Mutating a minibinder against a RelE-family toxin

Target, the RelE-family toxin component of a Eubacteriales toxin-antitoxin system: MYNIIFYEGKDGSSGVADLLKELREKADTSKDAKINFCKIVAYLDLLSERGTAMGEPVLKYLGDGIWELRPLRNRILFASYQEDGFIILHHFIKKTQKTPAREIRRAKANLRDFEKRNGG

Starting binder, 91 residues: DELKELRELQLFLKADFYLDQIVMLKKLGKDKEKRREFRREFFRLMRKLRRAFKSVEGDDPETRLRKMIESYREVKKELKEIFKEIKKRNQ

The binder's first helix lies against a helical face of the target that includes Arg24, Phe37, Val41 and Asp45. Its second helix runs past the target's Met1 and the strand from Asn3 to Phe6. All structures and binding outcomes here are computed, and none is measured. Each mutant is built on and compared with the baseline, the best design so far. Residues are the binder's unless assigned to the target.

1. Aspartate 16 to glutamine. Asp16 forms a salt bridge with target Arg24. The predicted interaction is essentially unaffected, and the baseline stays. Gln16 hydrogen-bonds to the same arginine, so a neutral polar partner seems sufficient.

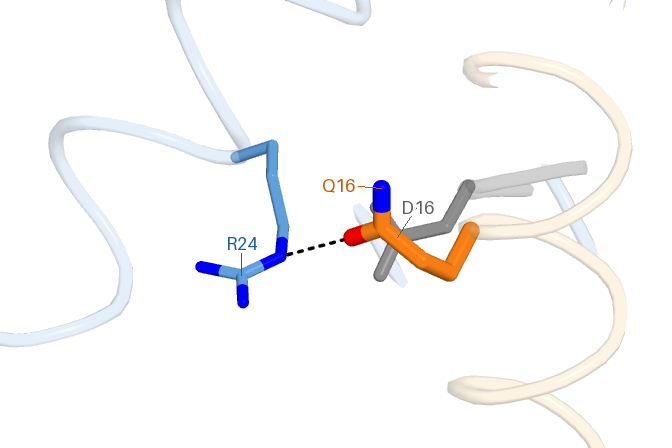
Aspartate 16 to glutamine beside target Arg24, with the old side chain gray, the new one orange and target residues blue. These views use one predicted model apiece and draw its polar contacts as dashes; the text follows the consensus of the predictions, so the two can differ.

2. Alanine 15 to glutamate, aspartate 16 to tyrosine and phenylalanine 43 to leucine. Ala15 rests on target Phe37 and Val41, Asp16 pairs with target Arg24, and Phe43 covers target Asn3 to Ile5. These mutations greatly weaken predicted binding and are dropped. No reliable pose emerges. Burying a charge at position 15 is one possible cause.

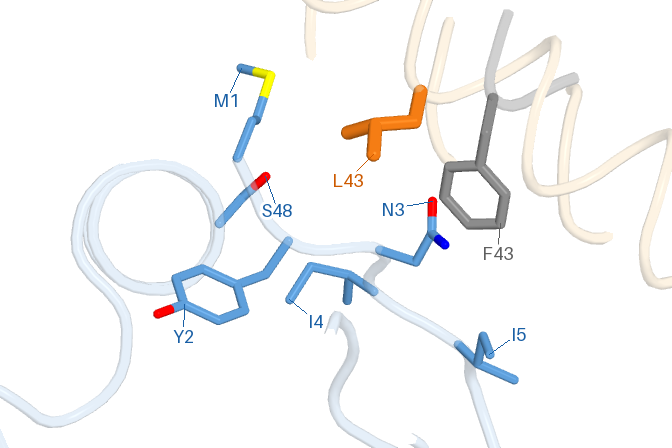
Phenylalanine 43 to leucine near target Asn3, Ile4 and Ile5.

3. Tyrosine 18 to phenylalanine, phenylalanine 43 to histidine and lysine 54 to arginine. Tyr18 touches target Ile4 and Phe6, Phe43 lies on the neighbouring strand residues, and Lys54 has no lasting contact. Modelled binding far surpasses the baseline's, and all three carry forward. The binder shifts: Phe18 meets target Phe6, Val41 and Leu44, while His43 touches target Met1 and hydrogen-bonds to target Asn3. Arg54 remains unengaged. Losing a hydroxyl may suit the greasy patch, and histidine the polar edge, but neither effect is isolated.

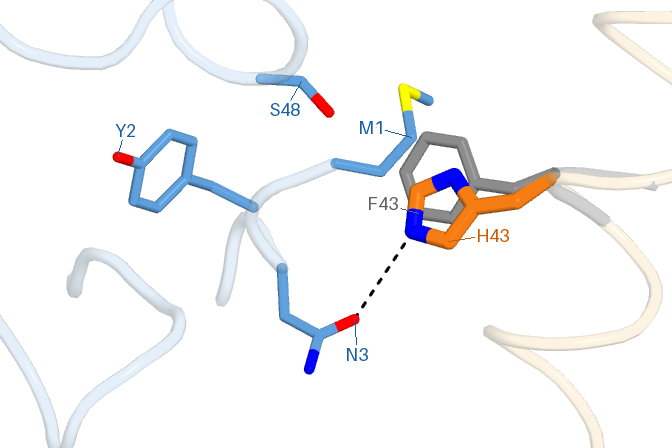
Phenylalanine 43 to histidine near target Met1 and Asn3, with the old binder laid onto the new pose.

4. Lysine 26 to valine, arginine 35 to isoleucine and arginine 47 to proline. Lys26 hydrogen-bonds to the backbone of target Gly12, Arg35 has no stable partner, and Arg47 grazes target Met1. Predicted binding goes down sharply, so the baseline stands. The complex cannot be placed with confidence. Proline may disrupt the second helix, and valine cannot supply lysine's hydrogen bond.

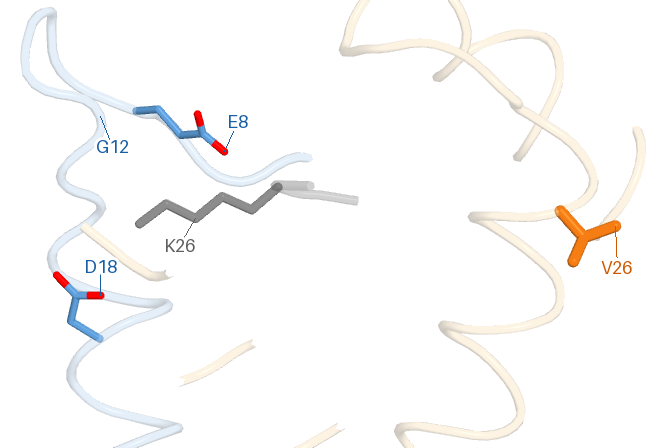
Lysine 26 to valine near target Glu8, Gly12 and Asp18, with the mutant laid onto the earlier pose.

5. Alanine 15 to tyrosine, lysine 26 to asparagine and lysine 32 to histidine. Ala15 faces target Phe37 and Val41, Lys26 bonds to target Gly12, and Lys32 brushes target Asn118 and Gly120. The mutant performs far worse in the prediction and is discarded. Again the pose is uncertain. Tyrosine may be too large for position 15, though the other mutations could contribute.

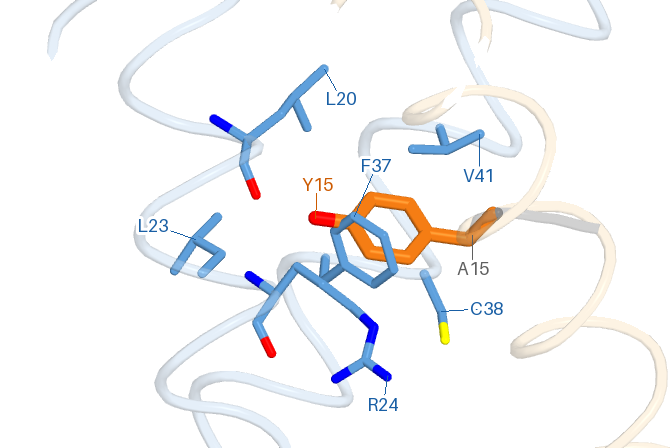
Alanine 15 to tyrosine near target Leu20, Phe37 and Val41, with the mutant laid onto the earlier pose.

6. Leucine 11 to phenylalanine, leucine 19 to alanine and histidine 43 to glutamine. Leu11 skims target Cys38, Leu19 contacts target Leu20, Lys21, Arg24 and Phe37, and His43 engages target Met1 and Asn3. With these in place, the baseline is predicted to be much the better binder, and it stays. In a shifted pose, Phe11 reaches target Ala42, Ala19 keeps only target Arg24, and Gln43 loses the hydrogen bond. Reduced hydrophobic burial at position 19 plausibly contributes.

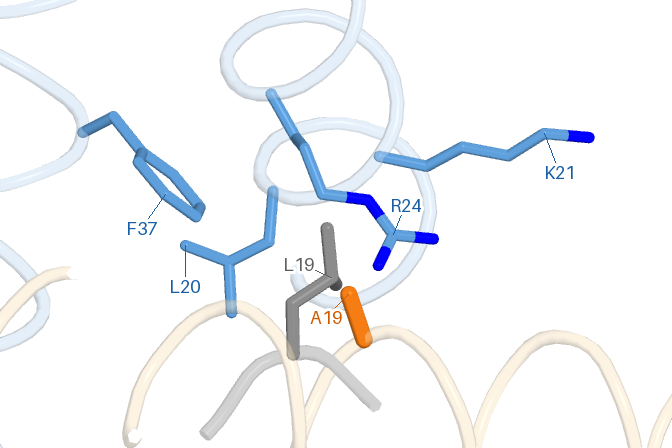
Leucine 19 to alanine among target Leu20, Lys21, Arg24 and Phe37.

7. Phenylalanine 18 to histidine, leucine 19 to valine and arginine 39 to tyrosine. Phe18 sits on target Phe6, Val41 and Leu44, Leu19 lies between target Leu20 and Phe37, and Arg39 touches target Asn3. The modelled interaction is strongly disfavoured, and the mutant is dropped. Val19 keeps leucine's partners and Tyr39 meets target Ile5, but His18 hardly reaches the target. A polar ring probably suits this hydrophobic patch poorly.

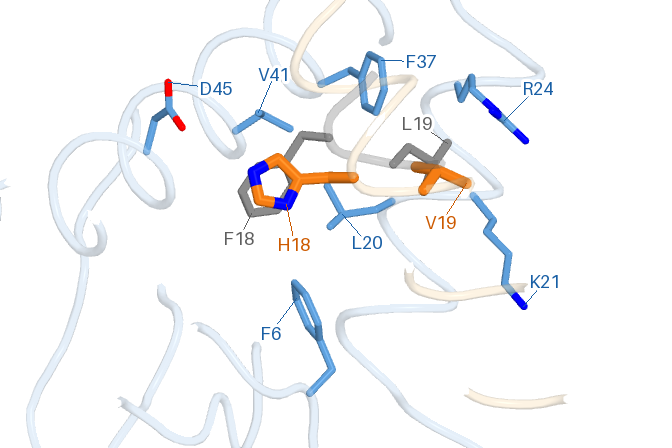
Leucine 19 to valine and phenylalanine 18 to histidine near target Phe6, Leu20, Phe37 and Val41.

8. Methionine 46 to tyrosine. Met46 has no consistent target contact. The mutation leaves predicted binding about as it is and is not kept. Tyr46 hydrogen-bonds to target Asp45, but Phe18 loses target Val41 and Leu44, so gains and losses may cancel.

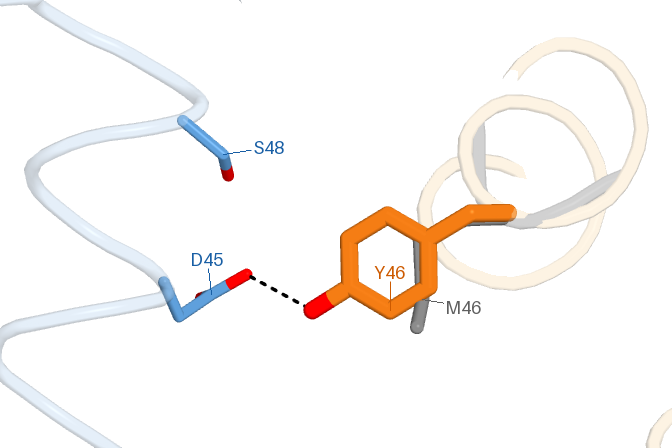
Methionine 46 to tyrosine near target Asp45 and Ser48, with the old binder laid onto the new pose.

9. Phenylalanine 12 to isoleucine, lysine 32 to arginine and arginine 50 to glutamine. Phe12 spans target Arg24, Lys34, Phe37 and Cys38, Lys32 is barely engaged, and Arg50 bridges to target Asp45 and Glu49. Computed binding trails far behind the baseline, which remains. Ile12 retains only target Arg24, Arg32 bonds to the backbone of target Arg117, and Gln50 touches target Met1 without the salt bridges. Losing the broad aromatic contact is a likely cost, although it is not tested alone.

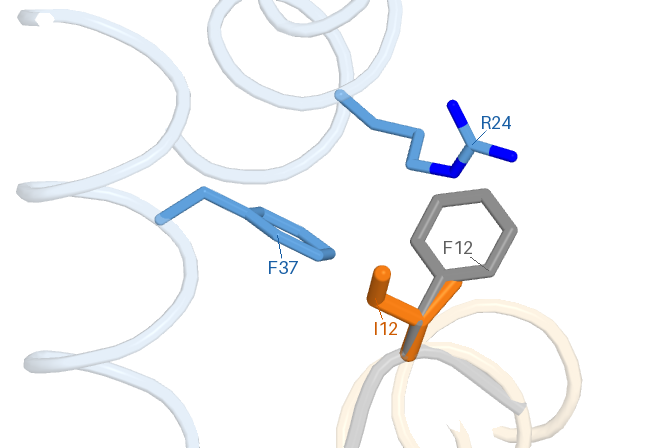
Phenylalanine 12 to isoleucine near target Arg24 and Phe37, with the old binder laid onto the new pose.

10. Isoleucine 22 to phenylalanine. Ile22 lies against target Phe6 and Ala17. Predicted binding drops steeply, and isoleucine stays. Phe22 has the same partners, so the contacts do not explain the loss. A rigid ring may be too bulky here.

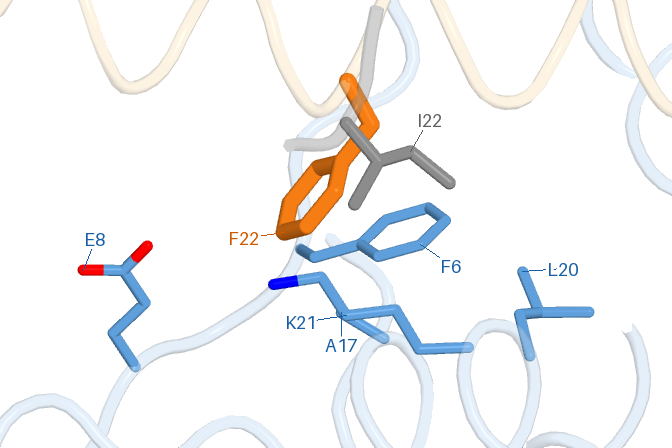
Isoleucine 22 to phenylalanine near target Phe6, Ala17 and Lys21.

11. Alanine 15 to glycine. Ala15 presses against target Phe37 and Val41. The mutant is predicted to perform better and becomes the baseline. Gly15 scarcely touches either residue, while Leu11 gains target Cys38 and Ala42, and Phe12 gains target Ala27. Glycine usually destabilizes helices, but removing the methyl may let this one settle closer. That reading also fits the results of mutants 2 and 5, which carry larger residues here.

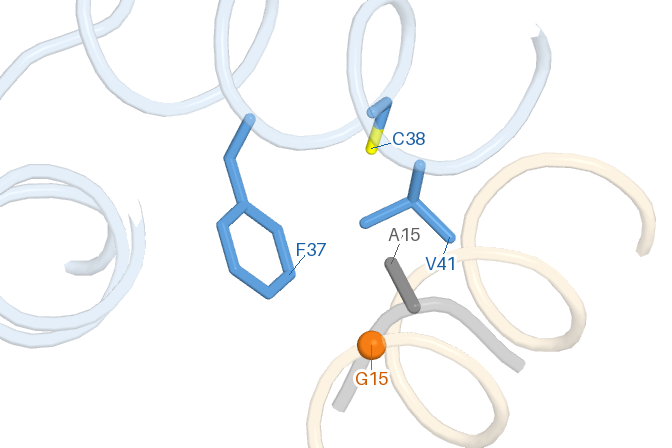
Alanine 15 to glycine facing target Phe37, Cys38 and Val41.

12. Isoleucine 22 to glutamine and methionine 46 to tyrosine. Ile22 contacts target Phe6 and Ala17, and Met46 grazes target Asp45. With this pair, the baseline is outperformed in predicted binding, and both carry forward. Gln22 keeps isoleucine's partners, perhaps fitting through flexibility where phenylalanine does not. Tyr46 rests on target Met1 and hydrogen-bonds to target Asp45. Tyrosine alone is neutral in mutant 8, but on a different baseline, so the credit cannot be divided.

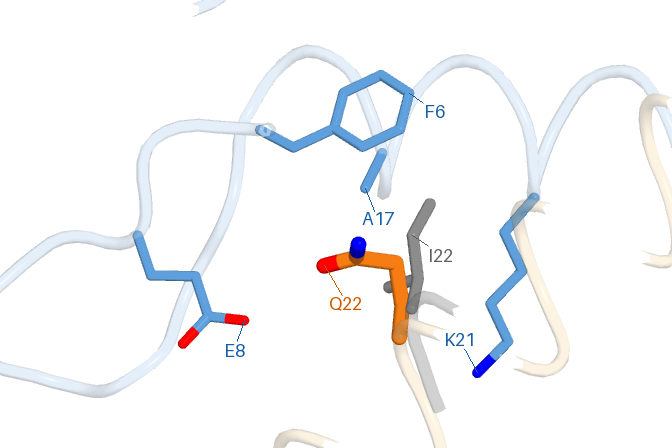
Isoleucine 22 to glutamine near target Phe6, Ala17 and Lys21.

13. Glutamate 8 to tyrosine and arginine 35 to tyrosine. Glu8 pairs with target Lys34 and touches target Cys38, while Arg35 pairs with the target's own Glu8. The computed interaction is disfavoured, and neither mutation is kept. Tyr8 lies on target Lys34 and Cys38, and Tyr35 only brushes target Ile5 and Phe114. Losing both salt bridges may be the cost, even though Glu5 takes over the pairing with target Lys34.

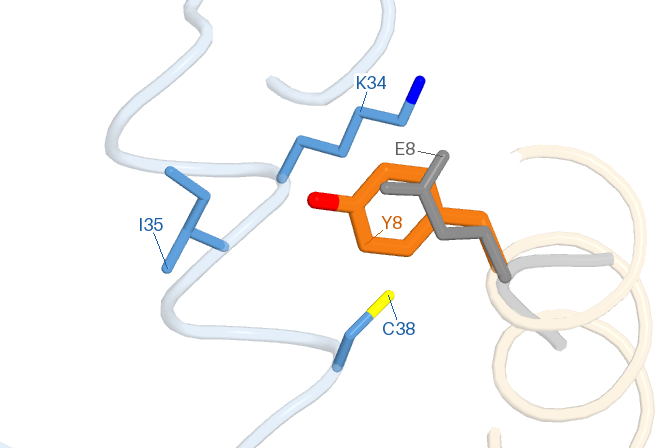
Glutamate 8 to tyrosine near target Lys34, Ile35 and Cys38.

14. Lysine 32 to valine and arginine 50 to serine. Lys32 touches target Asn118, and Arg50 contacts target Met1 and bridges to target Asp45 and Glu49. The pair leaves modelled binding much as it is, and the baseline holds. Val32 grazes target Arg117, and Ser50 keeps only target Met1. Arg50's salt bridges appear dispensable, which points suspicion in mutant 9 toward position 12.

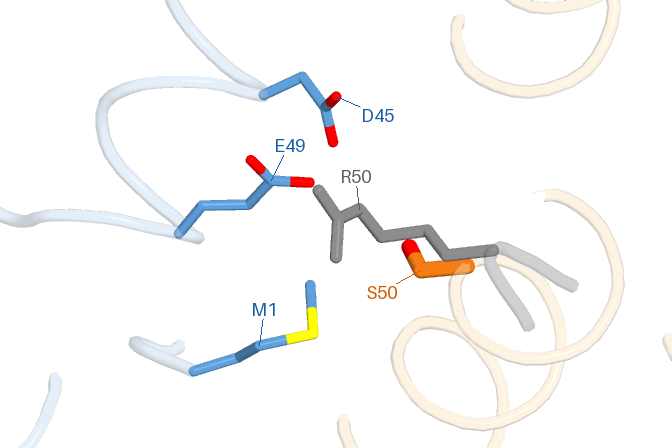
Arginine 50 to serine near target Met1, Asp45 and Glu49.

15. Lysine 32 to valine and arginine 39 to glutamine. Lys32 meets target Asn118, and Arg39 lies on target Ile5. Predicted binding resembles the baseline's, and neither is adopted. Val32 makes only glancing contact, while Gln39 still covers target Ile5. Neither position seems to need its charge.

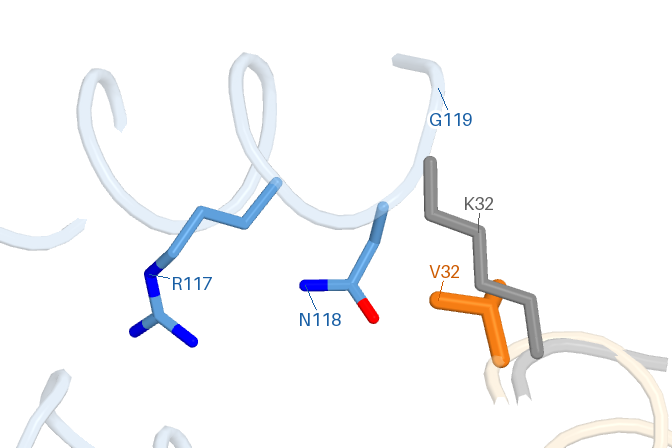
Lysine 32 to valine near target Arg117, Asn118 and Gly119.

16. Arginine 47 to lysine and glutamine 91 to asparagine. Arg47 rests on target Met1, and Gln91 has no persistent contact. Predicted binding stays put, as does the baseline. Lys47 preserves the contact and Asn91 adds none, consistent with two conservative substitutions.

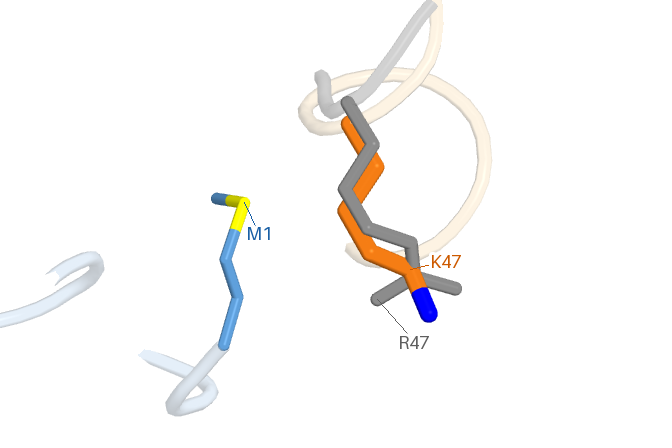
Arginine 47 to lysine beside target Met1.

17. Arginine 36 to glutamine. Arg36 has no regular target partner. The mutant performs on par with the baseline in the prediction and is not kept. Gln36 hydrogen-bonds to the backbone of target Asn118, but this peripheral bond may do little more than replace one to water.

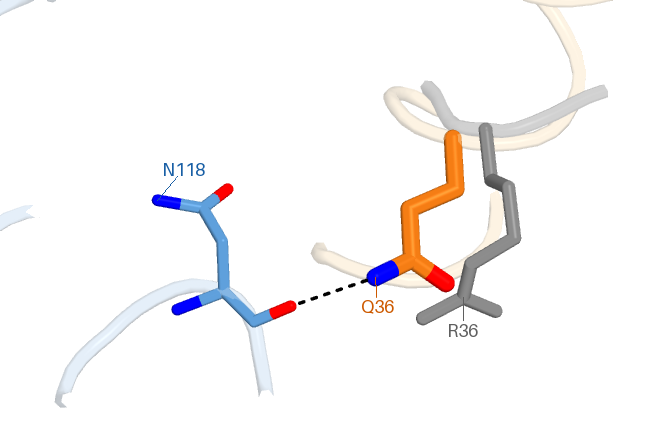
Arginine 36 to glutamine beside target Asn118.

The best design overall is mutant 12: DELKELRELQLFLKGDFFLDQQVMLKKLGKDKEKRREFRREFHRLYRKLRRAFRSVEGDDPETRLRKMIESYREVKKELKEIFKEIKKRNQ

It differs from the start at Gly15, Phe18, Gln22, His43, Tyr46 and Arg54. It is predicted to bind far better, with a confidently modelled interface.

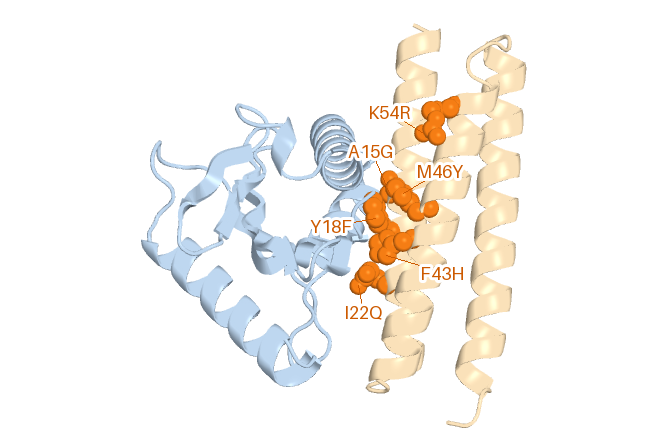
The final complex, with the target pale blue, the binder pale orange and the side chains that differ from the start as orange spheres.

The predictions favour a closely seated first helix. They point to an aromatic Phe12 against target Phe37 and Cys38, a nonpolar Phe18 by target Phe6, and Leu19 against target Leu20, Lys21 and Arg24, although each was changed only alongside other mutations. Leu11 completes this hydrophobic face. The clearest single-mutation evidence favours glycine at position 15 and argues against phenylalanine at 22, where flexible glutamine fits.

Around that core, the predictions favour polar partners: His43 by target Asn3, Tyr46 by target Asp45, and the salt bridges of Glu8 and Arg35, taken together. The charges at positions 16, 32, 39 and 50 appear negotiable, and an added hydrogen bond at the rim does not ensure a gain. The combined mutants also suggest avoiding large or charged residues at 15, a polar ring at 18, smaller side chains at 12 and 19, and proline within the second helix.